Substitutions in a minibinder against ribosomal protein uS8

A phenylalanine on one of the target's helices offered a binder the most distinctive feature of this site: an aromatic ring to lean on, some way from a loop carrying two consecutive leucines. The target was small ribosomal subunit protein uS8 from Candidatus Woykebacteria, possibly just one domain of it. All structures and outcomes here were computed, and no affinity was measured.

Target sequence: MISDPIADMLTTIKNGYMAKKEVVRVPSSEFKKKLLKKLVDLEYIKSVIVDDSGKKIDIELLYRNSSPGIVRVKRISKPSLRVYVSKKRLPKVSLLSTIILSTPAGLLTAFEARGKGVGGEVICEVW

Starting binder, 86 residues: SEEDRARNVEHVLVAIRHAVRELRERKAEAAARDEGGSVRLTDEEKERAIKELLARVNRRAPKGLELSEEFFRELFEAVYDEMLNQ

Computed backbone of the complex, before any changes:
């Protein structure tokens, strides 16, 4: 069995939005905290709080006039098959979605990665 | 800075996507009730949405990075047109 905690978290967020929840909870990790902080900065989710134990993350979901902040997620690079791109092969900036990469400069959108001239591992796409 | 501009444009694109999605959903509901009604925004509806959203995004923009109405309209129209093609 190949575990993918990032895919699990993204699915939990999507399902939380579909169920119109205000908060969802996932197991904590440093990579998850970084990814979630990026999603907060981009206003795909409202906030992130690590609980007192440090073991769980509470993710506050964001709604605009009852419209969910995220309607679709796609896990791109997976433990079973990693996906890396060079700066010359960065995905074109989509008008309808955000693609997030893990790069030597940190977690960046494809748009940010293009501006910095770096490639990386293509983590996910969010609508 | 160039990084700040890129971040601001990304925030603006996310805001436009949400606004267009909401408006499409409202138009689809109205069209279903009227049977055969249009799901396209009228020019007046588009203009109102553009002005309202631009004011909101520029209120939050870093100083010196506020978008012109002309540039914002181009982004809004591009997102709107792309969503119509889906």
């Amino acid at each position: 069995m190949i575990s993918d905690p990032i895919a699990d978290m993204l699915t939990t967020i999507k399902n939380g939005y579909m169920a119109k929840k205000e908060v969802v909870r996932v197991p904590s990790s440093e990579f998850k905290k970084k990814l979630l902080k990026k999603l907060v900065d981009l206003e795909y989710i409202k906030s992130v709080i690590v609980d007192d134990s440090g073991k769980k993350i509470d993710i506050e979901l964001l709604y605009r006039n009852s419209s969910p902040g995220i309607v679709r997620v796609k896990r791109i690079s997976k433990p079973s098959l990693r996906v890396y791109v060079s700066k010359k092969r960065l995905p074109k900036v989509s008008l309808l979605s955000t693609i997030i990469l893990s790069t030597p400069a940190g977690l960046l959108t494809a748009f940010e990665a293009r501006g910095k001239g770096v490639g990386g591992e293509v983590i996910c796409e969010v609508w | 800075s160039e990084e700040d501009r890129a971040r601001n444009v990304e925030h603006v694109l996310v805001a436009i996507r949400h606004a267009v999605r909401e408006l499409r959903e409202r138009k689809a509901e109205a069209a279903a009730r009227d049977e055969g009604g249009s799901v396209r925004l009228t020019d007046e509806e588009k203009e109102r949405a553009i002005k309202e959203l631009l004011a909101r995004v520029n209120r939050r923009a870093p100083k010196g990075l506020e978008l012109s109405e002309e540039f914002f309209r181009e982004l809004f129209e591009a997102v709107y047109d792309e969503m119509l093609n889906q």

The binder's first helix made most of the contacts. Its A6, V9 and E10 lay against that phenylalanine, target F111, while its R17 reached the loop containing target L95 and L96, which the third helix also covered. Each step was made on the baseline, meaning the best design up to that point.

Step 1 was A6→F/E10→Q/A32→G, and this variant was predicted to engage the target about as strongly as the baseline did. Binder F6 kept alanine's contact with target F111 and extended to G115. Q10 retained the hydrogen bonds to target T98 and T109, but rested against L42 in place of F111. Position 32 had no lasting contact either way. The extra reach brought no net gain in this combination, and the baseline stayed.

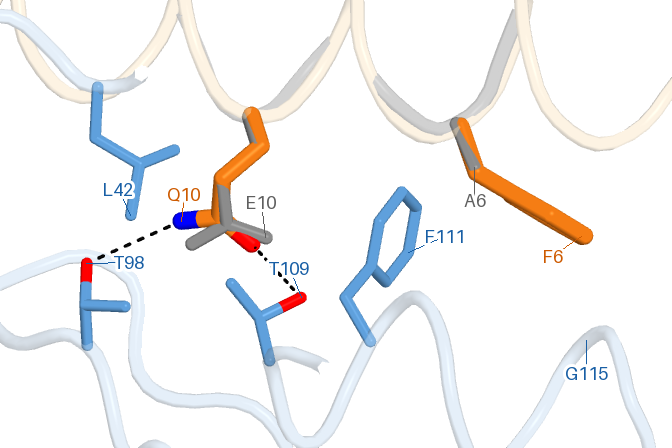
E10→Q and A6→F near target L42, T98, T109, F111 and G115, with old side chains in gray, new ones in orange and target residues in blue. In every panel, a dashed line is a polar contact in that particular model; the discussion ignores those that don't recur across predictions.

In step 2, E10→Q/E25→F increased the binder's predicted affinity. Q10 stayed against target T109 and F111, keeping the hydrogen bond to T109 but losing the one to T98. Binder E25 had made no steady contact, whereas F25 lay on target S66. Binder H11 also gained a hydrogen bond to target D41. The ring plausibly helped by covering more of the loop, and a neutral amide may suit the threonine surface, but neither substitution was tested alone. Both were carried forward.

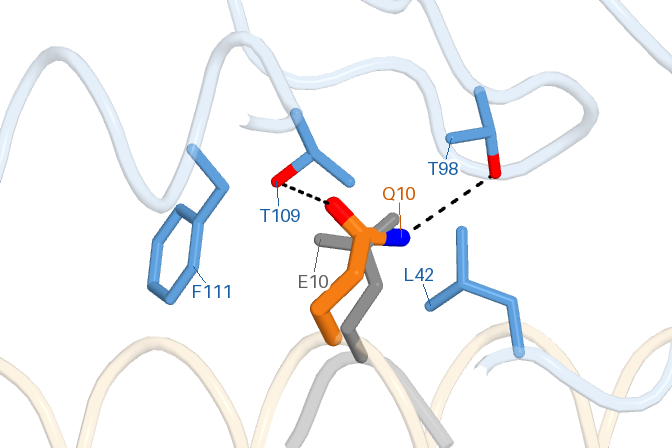
E10→Q with target L42, T98, T109 and F111.

With E22→K in step 3, the binder was expected to bind far less avidly. E22 had sat against target R64, N65 and S67 and hydrogen bonded to N65; with lysine, no reliable complex could be modelled. A likely reason was the charge reversal, which put a positive group beside the target's arginine and removed a hydrogen bond acceptor. E22 stayed.

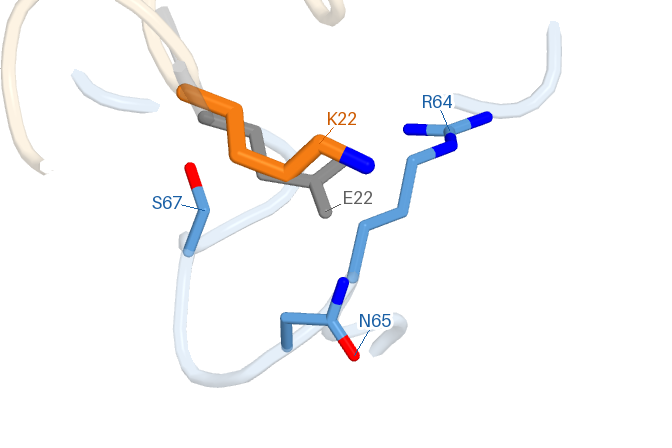
E22→K beside target R64, N65 and S67.

The short version for step 4, E2→D/Q10→M/E22→D/A78→I: worse predicted binding. Binder D2 lost the contact with target G115. M10 lay against target T98, T109 and F111 but gave up glutamine's hydrogen bond. The shorter D22 held on to target N65 while losing R64 and S67, and position 78 only grazed L95, as before. The salt bridge from binder R7 to target D41 also disappeared. Any of these losses could have contributed, and the set was dropped.

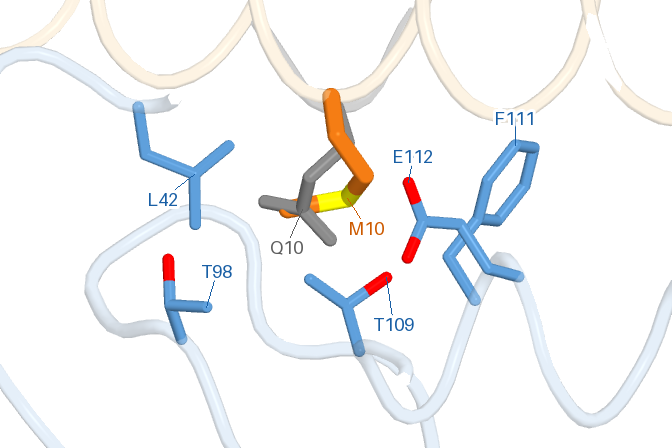
Q10→M among target L42, T98, T109, F111 and E112.

Step 5's E3→D/A6→R variant engaged the target about as strongly as the baseline, according to the prediction. D3 preserved the salt bridge with target K116 despite its shorter side chain. R6 touched target G115 as well as F111, presumably because arginine's long stem can lie along a surface that alanine cannot span. That added contact came with no overall benefit, so neither substitution was kept.

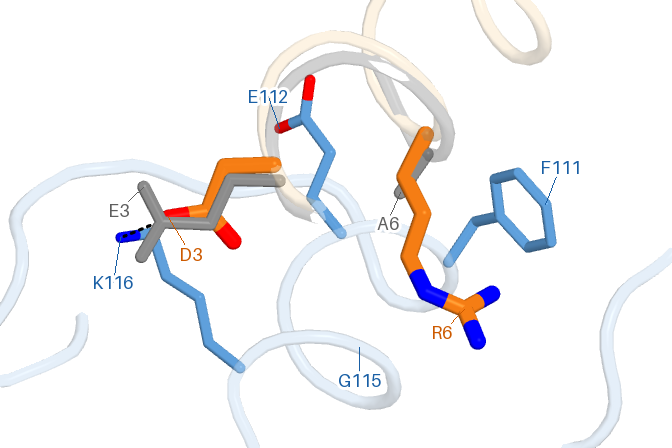
A6→R and E3→D with target F111, E112, G115 and K116.

In step 6, R17→K/R21→E/F25→M sharply decreased the computed affinity and left no trustworthy bound model. Binder R17 had hydrogen bonded to target Y44 and T98 and to the backbone of S94, L95 and S97. R21 had rested on target V71, and F25 on S66. Lysine's single amino group cannot easily replace the spread of donors on arginine, which made position 17 a natural suspect, though the other two substitutions could share the blame. All three were discarded.

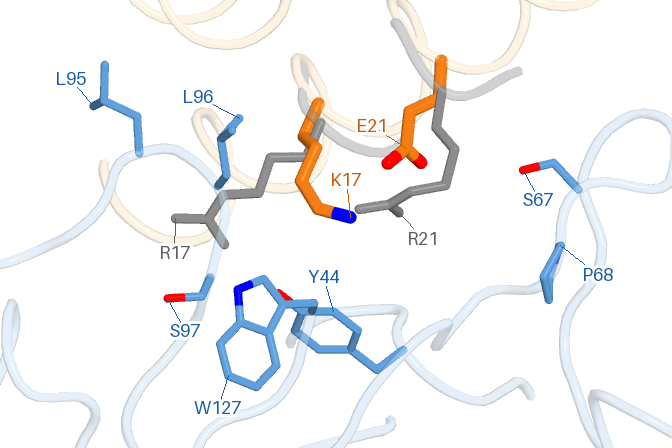
R17→K and R21→E with target Y44, S67, P68, L95, L96, S97 and W127.

With E2→D alone in step 7, the binder was modelled as binding much as before. The shorter acid again lost its contact with target G115, so that contact near the binder's N terminus appeared dispensable. This also suggested that the loss in step 4 came mainly from the other substitutions. The baseline was unchanged.

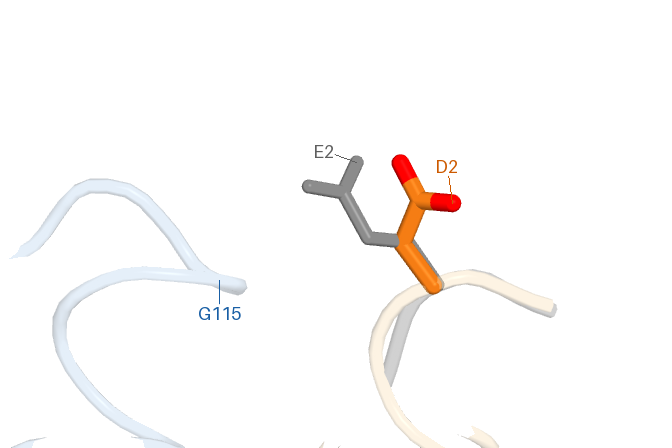
E2→D near target G115.

For step 8, R7→Q/E82→D, the prediction came down to worse binding. Binder R7 had formed a salt bridge with target D41 and lain against E112; Q7 lost the bridge and hardly reached E112. On the third helix, D82 touched target L96 just as glutamate had. Removing a positive charge between two target acids seemed the likelier cause, although it was not isolated. The pair was rejected.

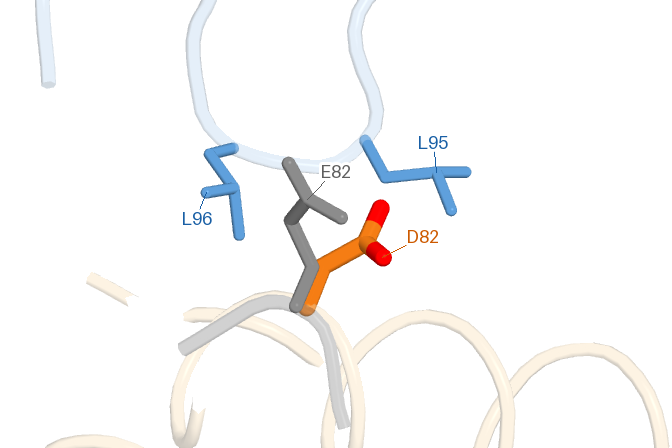
E82→D next to target L95 and L96.

Step 9 was E3→N/H11→K/L13→I/R21→V, a variant predicted to engage the target far less strongly than the baseline. Beforehand, binder E3 had paired with target K116, H11 had hydrogen bonded to the side chain and backbone of D41, L13 had brushed V93 and L95, and R21 had lain on V71. No convincing complex emerged afterward, so the damage could not be traced. Besides disturbing contacts, the set put two beta-branched residues into the main helix, where they are generally less favorable. It was not kept.

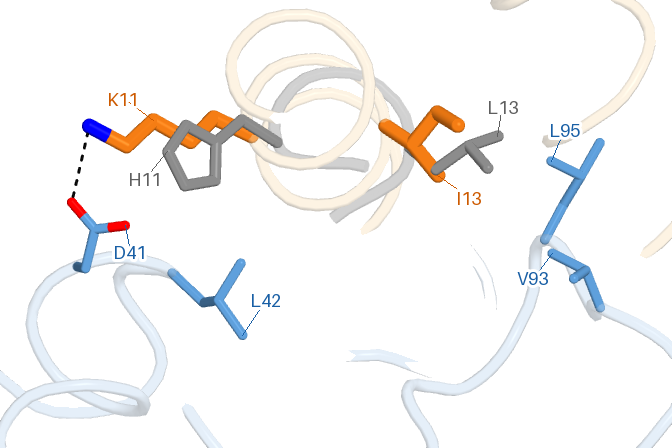
H11→K and L13→I with target D41, L42, V93 and L95.

In step 10, A6→Y on its own increased the predicted affinity. Alanine had touched only target F111, while tyrosine spanned F111 and G115. Glycine leaves room on a helix surface, and a flat ring could plausibly settle there against the neighboring phenylalanine. Elsewhere, binder F25 gained target S67 and E82 gained L95, while H18 lost G69. Phenylalanine had reached the same two residues in step 1 without a gain, but other substitutions came with it, so the role of tyrosine's hydroxyl remained open. Y6 joined the baseline.

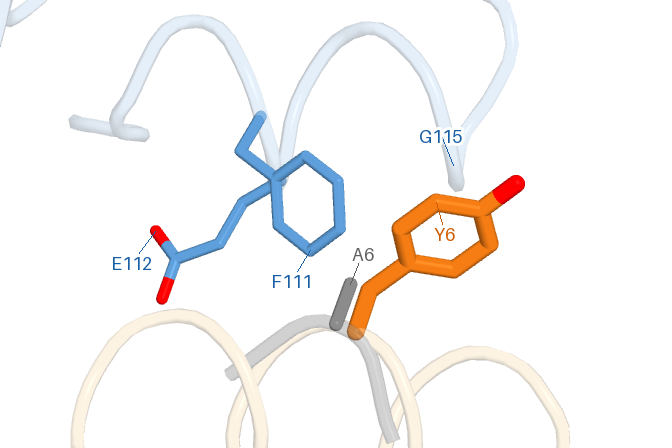
A6→Y with target F111, E112 and G115.

With Y6→R in step 11, the binder was expected to bind less avidly. Arginine still touched target F111 and G115, and binder H18 regained G69, so the list of contacts did not explain the drop. Perhaps a rigid ring covered this patch better than a flexible, charged chain, which would fit arginine's lack of benefit in step 5. Y6 stayed.

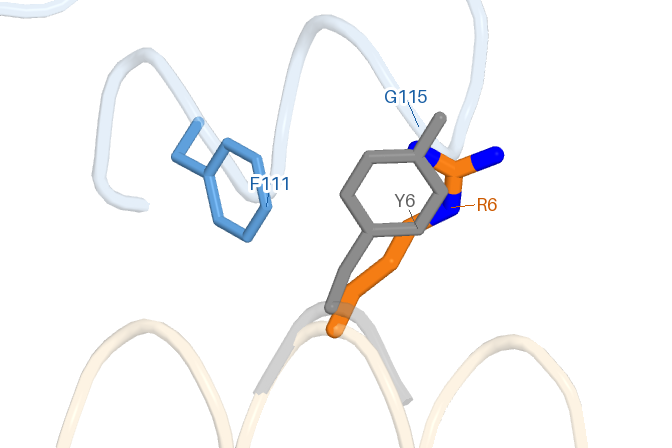
Y6→R against target F111 and G115.

The short version for step 12, Y6→F/R7→E/R17→K/F25→A: much worse predicted binding. F6 kept both of tyrosine's contacts, but E7 put a negative charge close to target E112, and A25 no longer reached S67. K17 hydrogen bonded to target Y44 and touched L96, yet lost the bonds to T98 and to the backbone of S94, L95 and S97. That showed how little of arginine's network lysine reproduced, although the loss could not be assigned to it alone. None of the four was adopted.

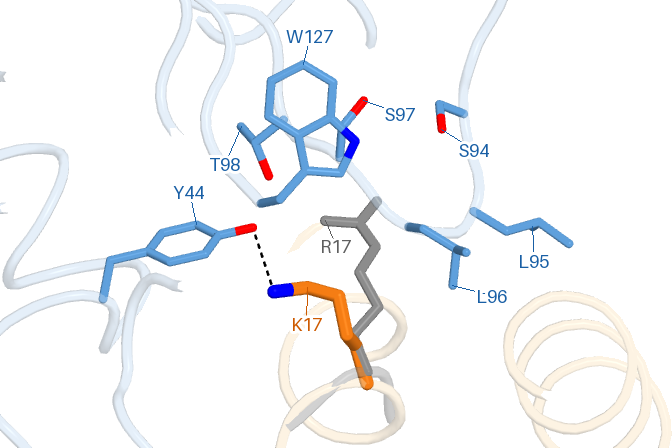
R17→K with target Y44, S94, L95, L96, S97, T98 and W127.

Step 13's E3→A/V20→L/E29→R variant was computed to engage the target more strongly than the baseline did. A3 gave up the salt bridge with target K116, so that pairing was apparently not essential. L20, like valine, made no steady contact, and R29 came just within reach of target N65 and S66. Binder H18 gained a hydrogen bond to the backbone of target L42. The contacts explained little here, though alanine and leucine both favor helices and may have steadied the binder. All three were carried forward.

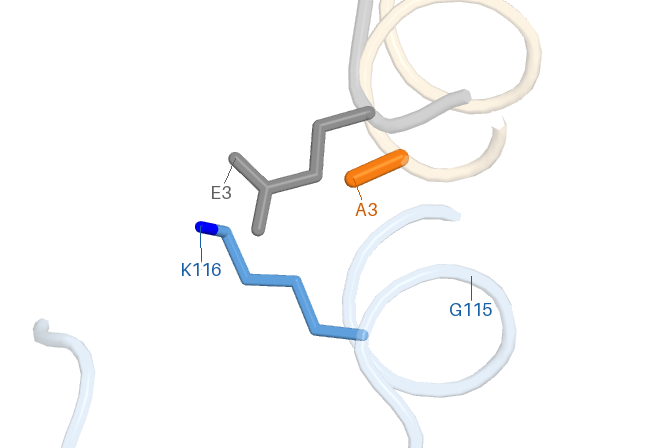
E3→A near target G115 and K116.

In step 14, V9→L/R26→A/E70→A/E77→L raised the modelled affinity. Binder L9 lay against target F111 as valine had, A26 only skimmed N65, and positions 70 and 77 on the third helix remained out of contact. Binder H11 actually lost its contact with target L42, and E22 its hydrogen bond to N65. Leucine may have fitted the aromatic ring better, but the contacts did not account for the gain and no single substitution could take credit. The set became the new baseline.

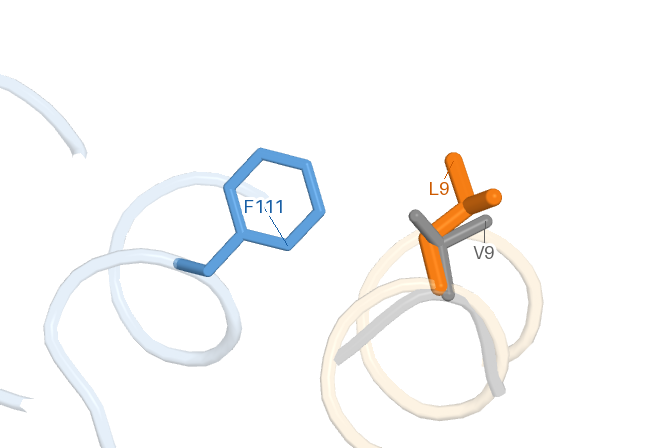
V9→L beside target F111.

With E44→A in step 15, the binder was predicted to bind about as before. This position on its second helix made no steady contact with either side chain, which fitted the indifferent result. Binder E22 recovered its hydrogen bond to target N65 without any evident benefit, and the baseline stood.

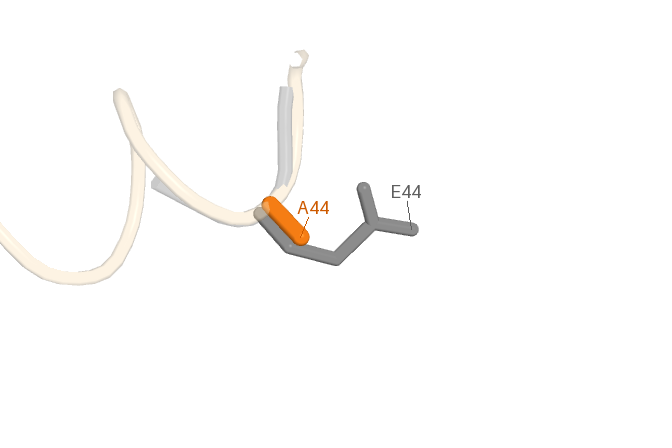
E44→A, with no target residue close enough to be drawn.

For step 16, H18→R, the prediction was much worse binding. Binder H18 had hydrogen bonded to target R64 and the backbone of L42 and E43, and nestled against E43, Y44 and R64. Arginine gained a salt bridge with E43 but lost the bonds to L42 and R64 and the contact with Y44. Histidine's compact ring can both donate and accept hydrogen bonds, which probably suited this spot better than a long positive side chain beside R64. H18 stayed.

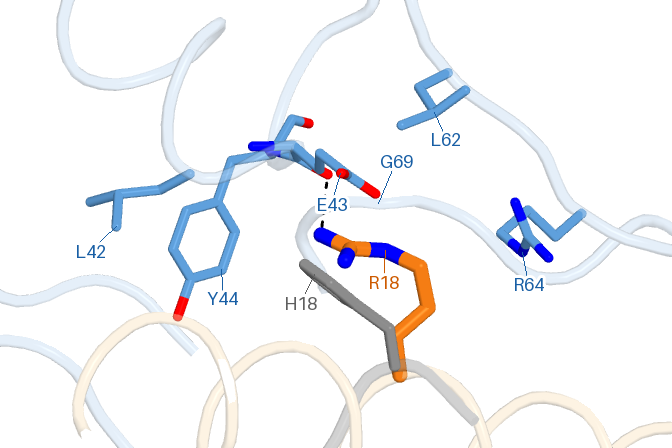
H18→R among target L42, E43, Y44, L62, R64 and G69.

Step 17's N85→S variant was predicted to engage the target about as strongly as the baseline. Neither small polar residue made steady contact from this position near the binder's C terminus, and the substitution was not kept.

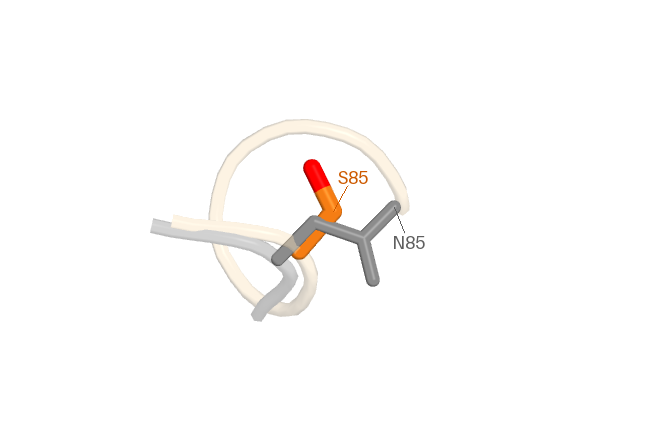
N85→S, with no target residue near enough to appear.

The best design was therefore the one from step 14, carrying E3→A/A6→Y/V9→L/E10→Q/V20→L/E25→F/R26→A/E29→R/E70→A/E77→L. It was predicted to bind far better than the start, with a confidently modelled interface in which binder Y6 also reached target R114 and R29 hydrogen bonded to S66.

Final binder: SEADRYRNLQHVLVAIRHALRELRFAKARAAARDEGGSVRLTDEEKERAIKELLARVNRRAPKGLELSEAFFRELFLAVYDEMLNQ

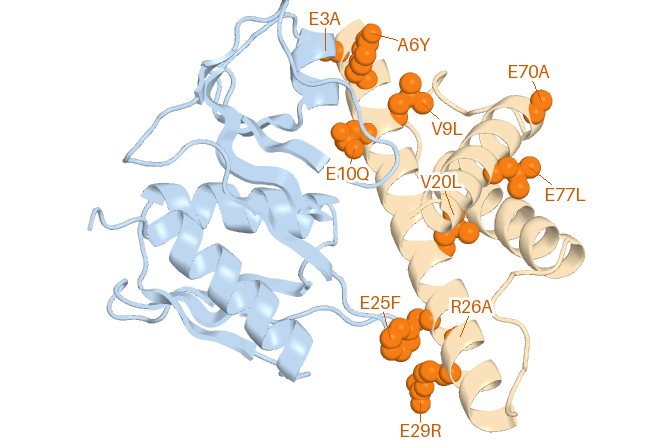
The whole final complex, with the target in pale blue, the binder in pale orange and side chains that differ from the start as orange spheres.

For this target, the predictions favored tyrosine at binder position 6, across target F111 and G115, with leucine at 9 and glutamine at 10 alongside, the latter bonding to T109. They favored histidine at 18 and glutamate at 22 around target R64, where the evidence was especially clean: arginine at 18 or lysine at 22 was enough for a large predicted loss.

On evidence from combined substitutions, they also favored keeping binder R17 for the backbone of the target's leucine loop, R7 and H11 for D41, R21 over V71, and an aromatic residue at 25 over S66 and S67. Binder V79, E82, M83 and Q86 covered target L95 and L96, though that patch was hardly probed, while positions 2, 3, 44 and 85 appeared tolerant. The things to avoid, by these predictions, were a positive side chain beside target R64, an acid facing E112, and trading a network of hydrogen bonds for a lone salt bridge.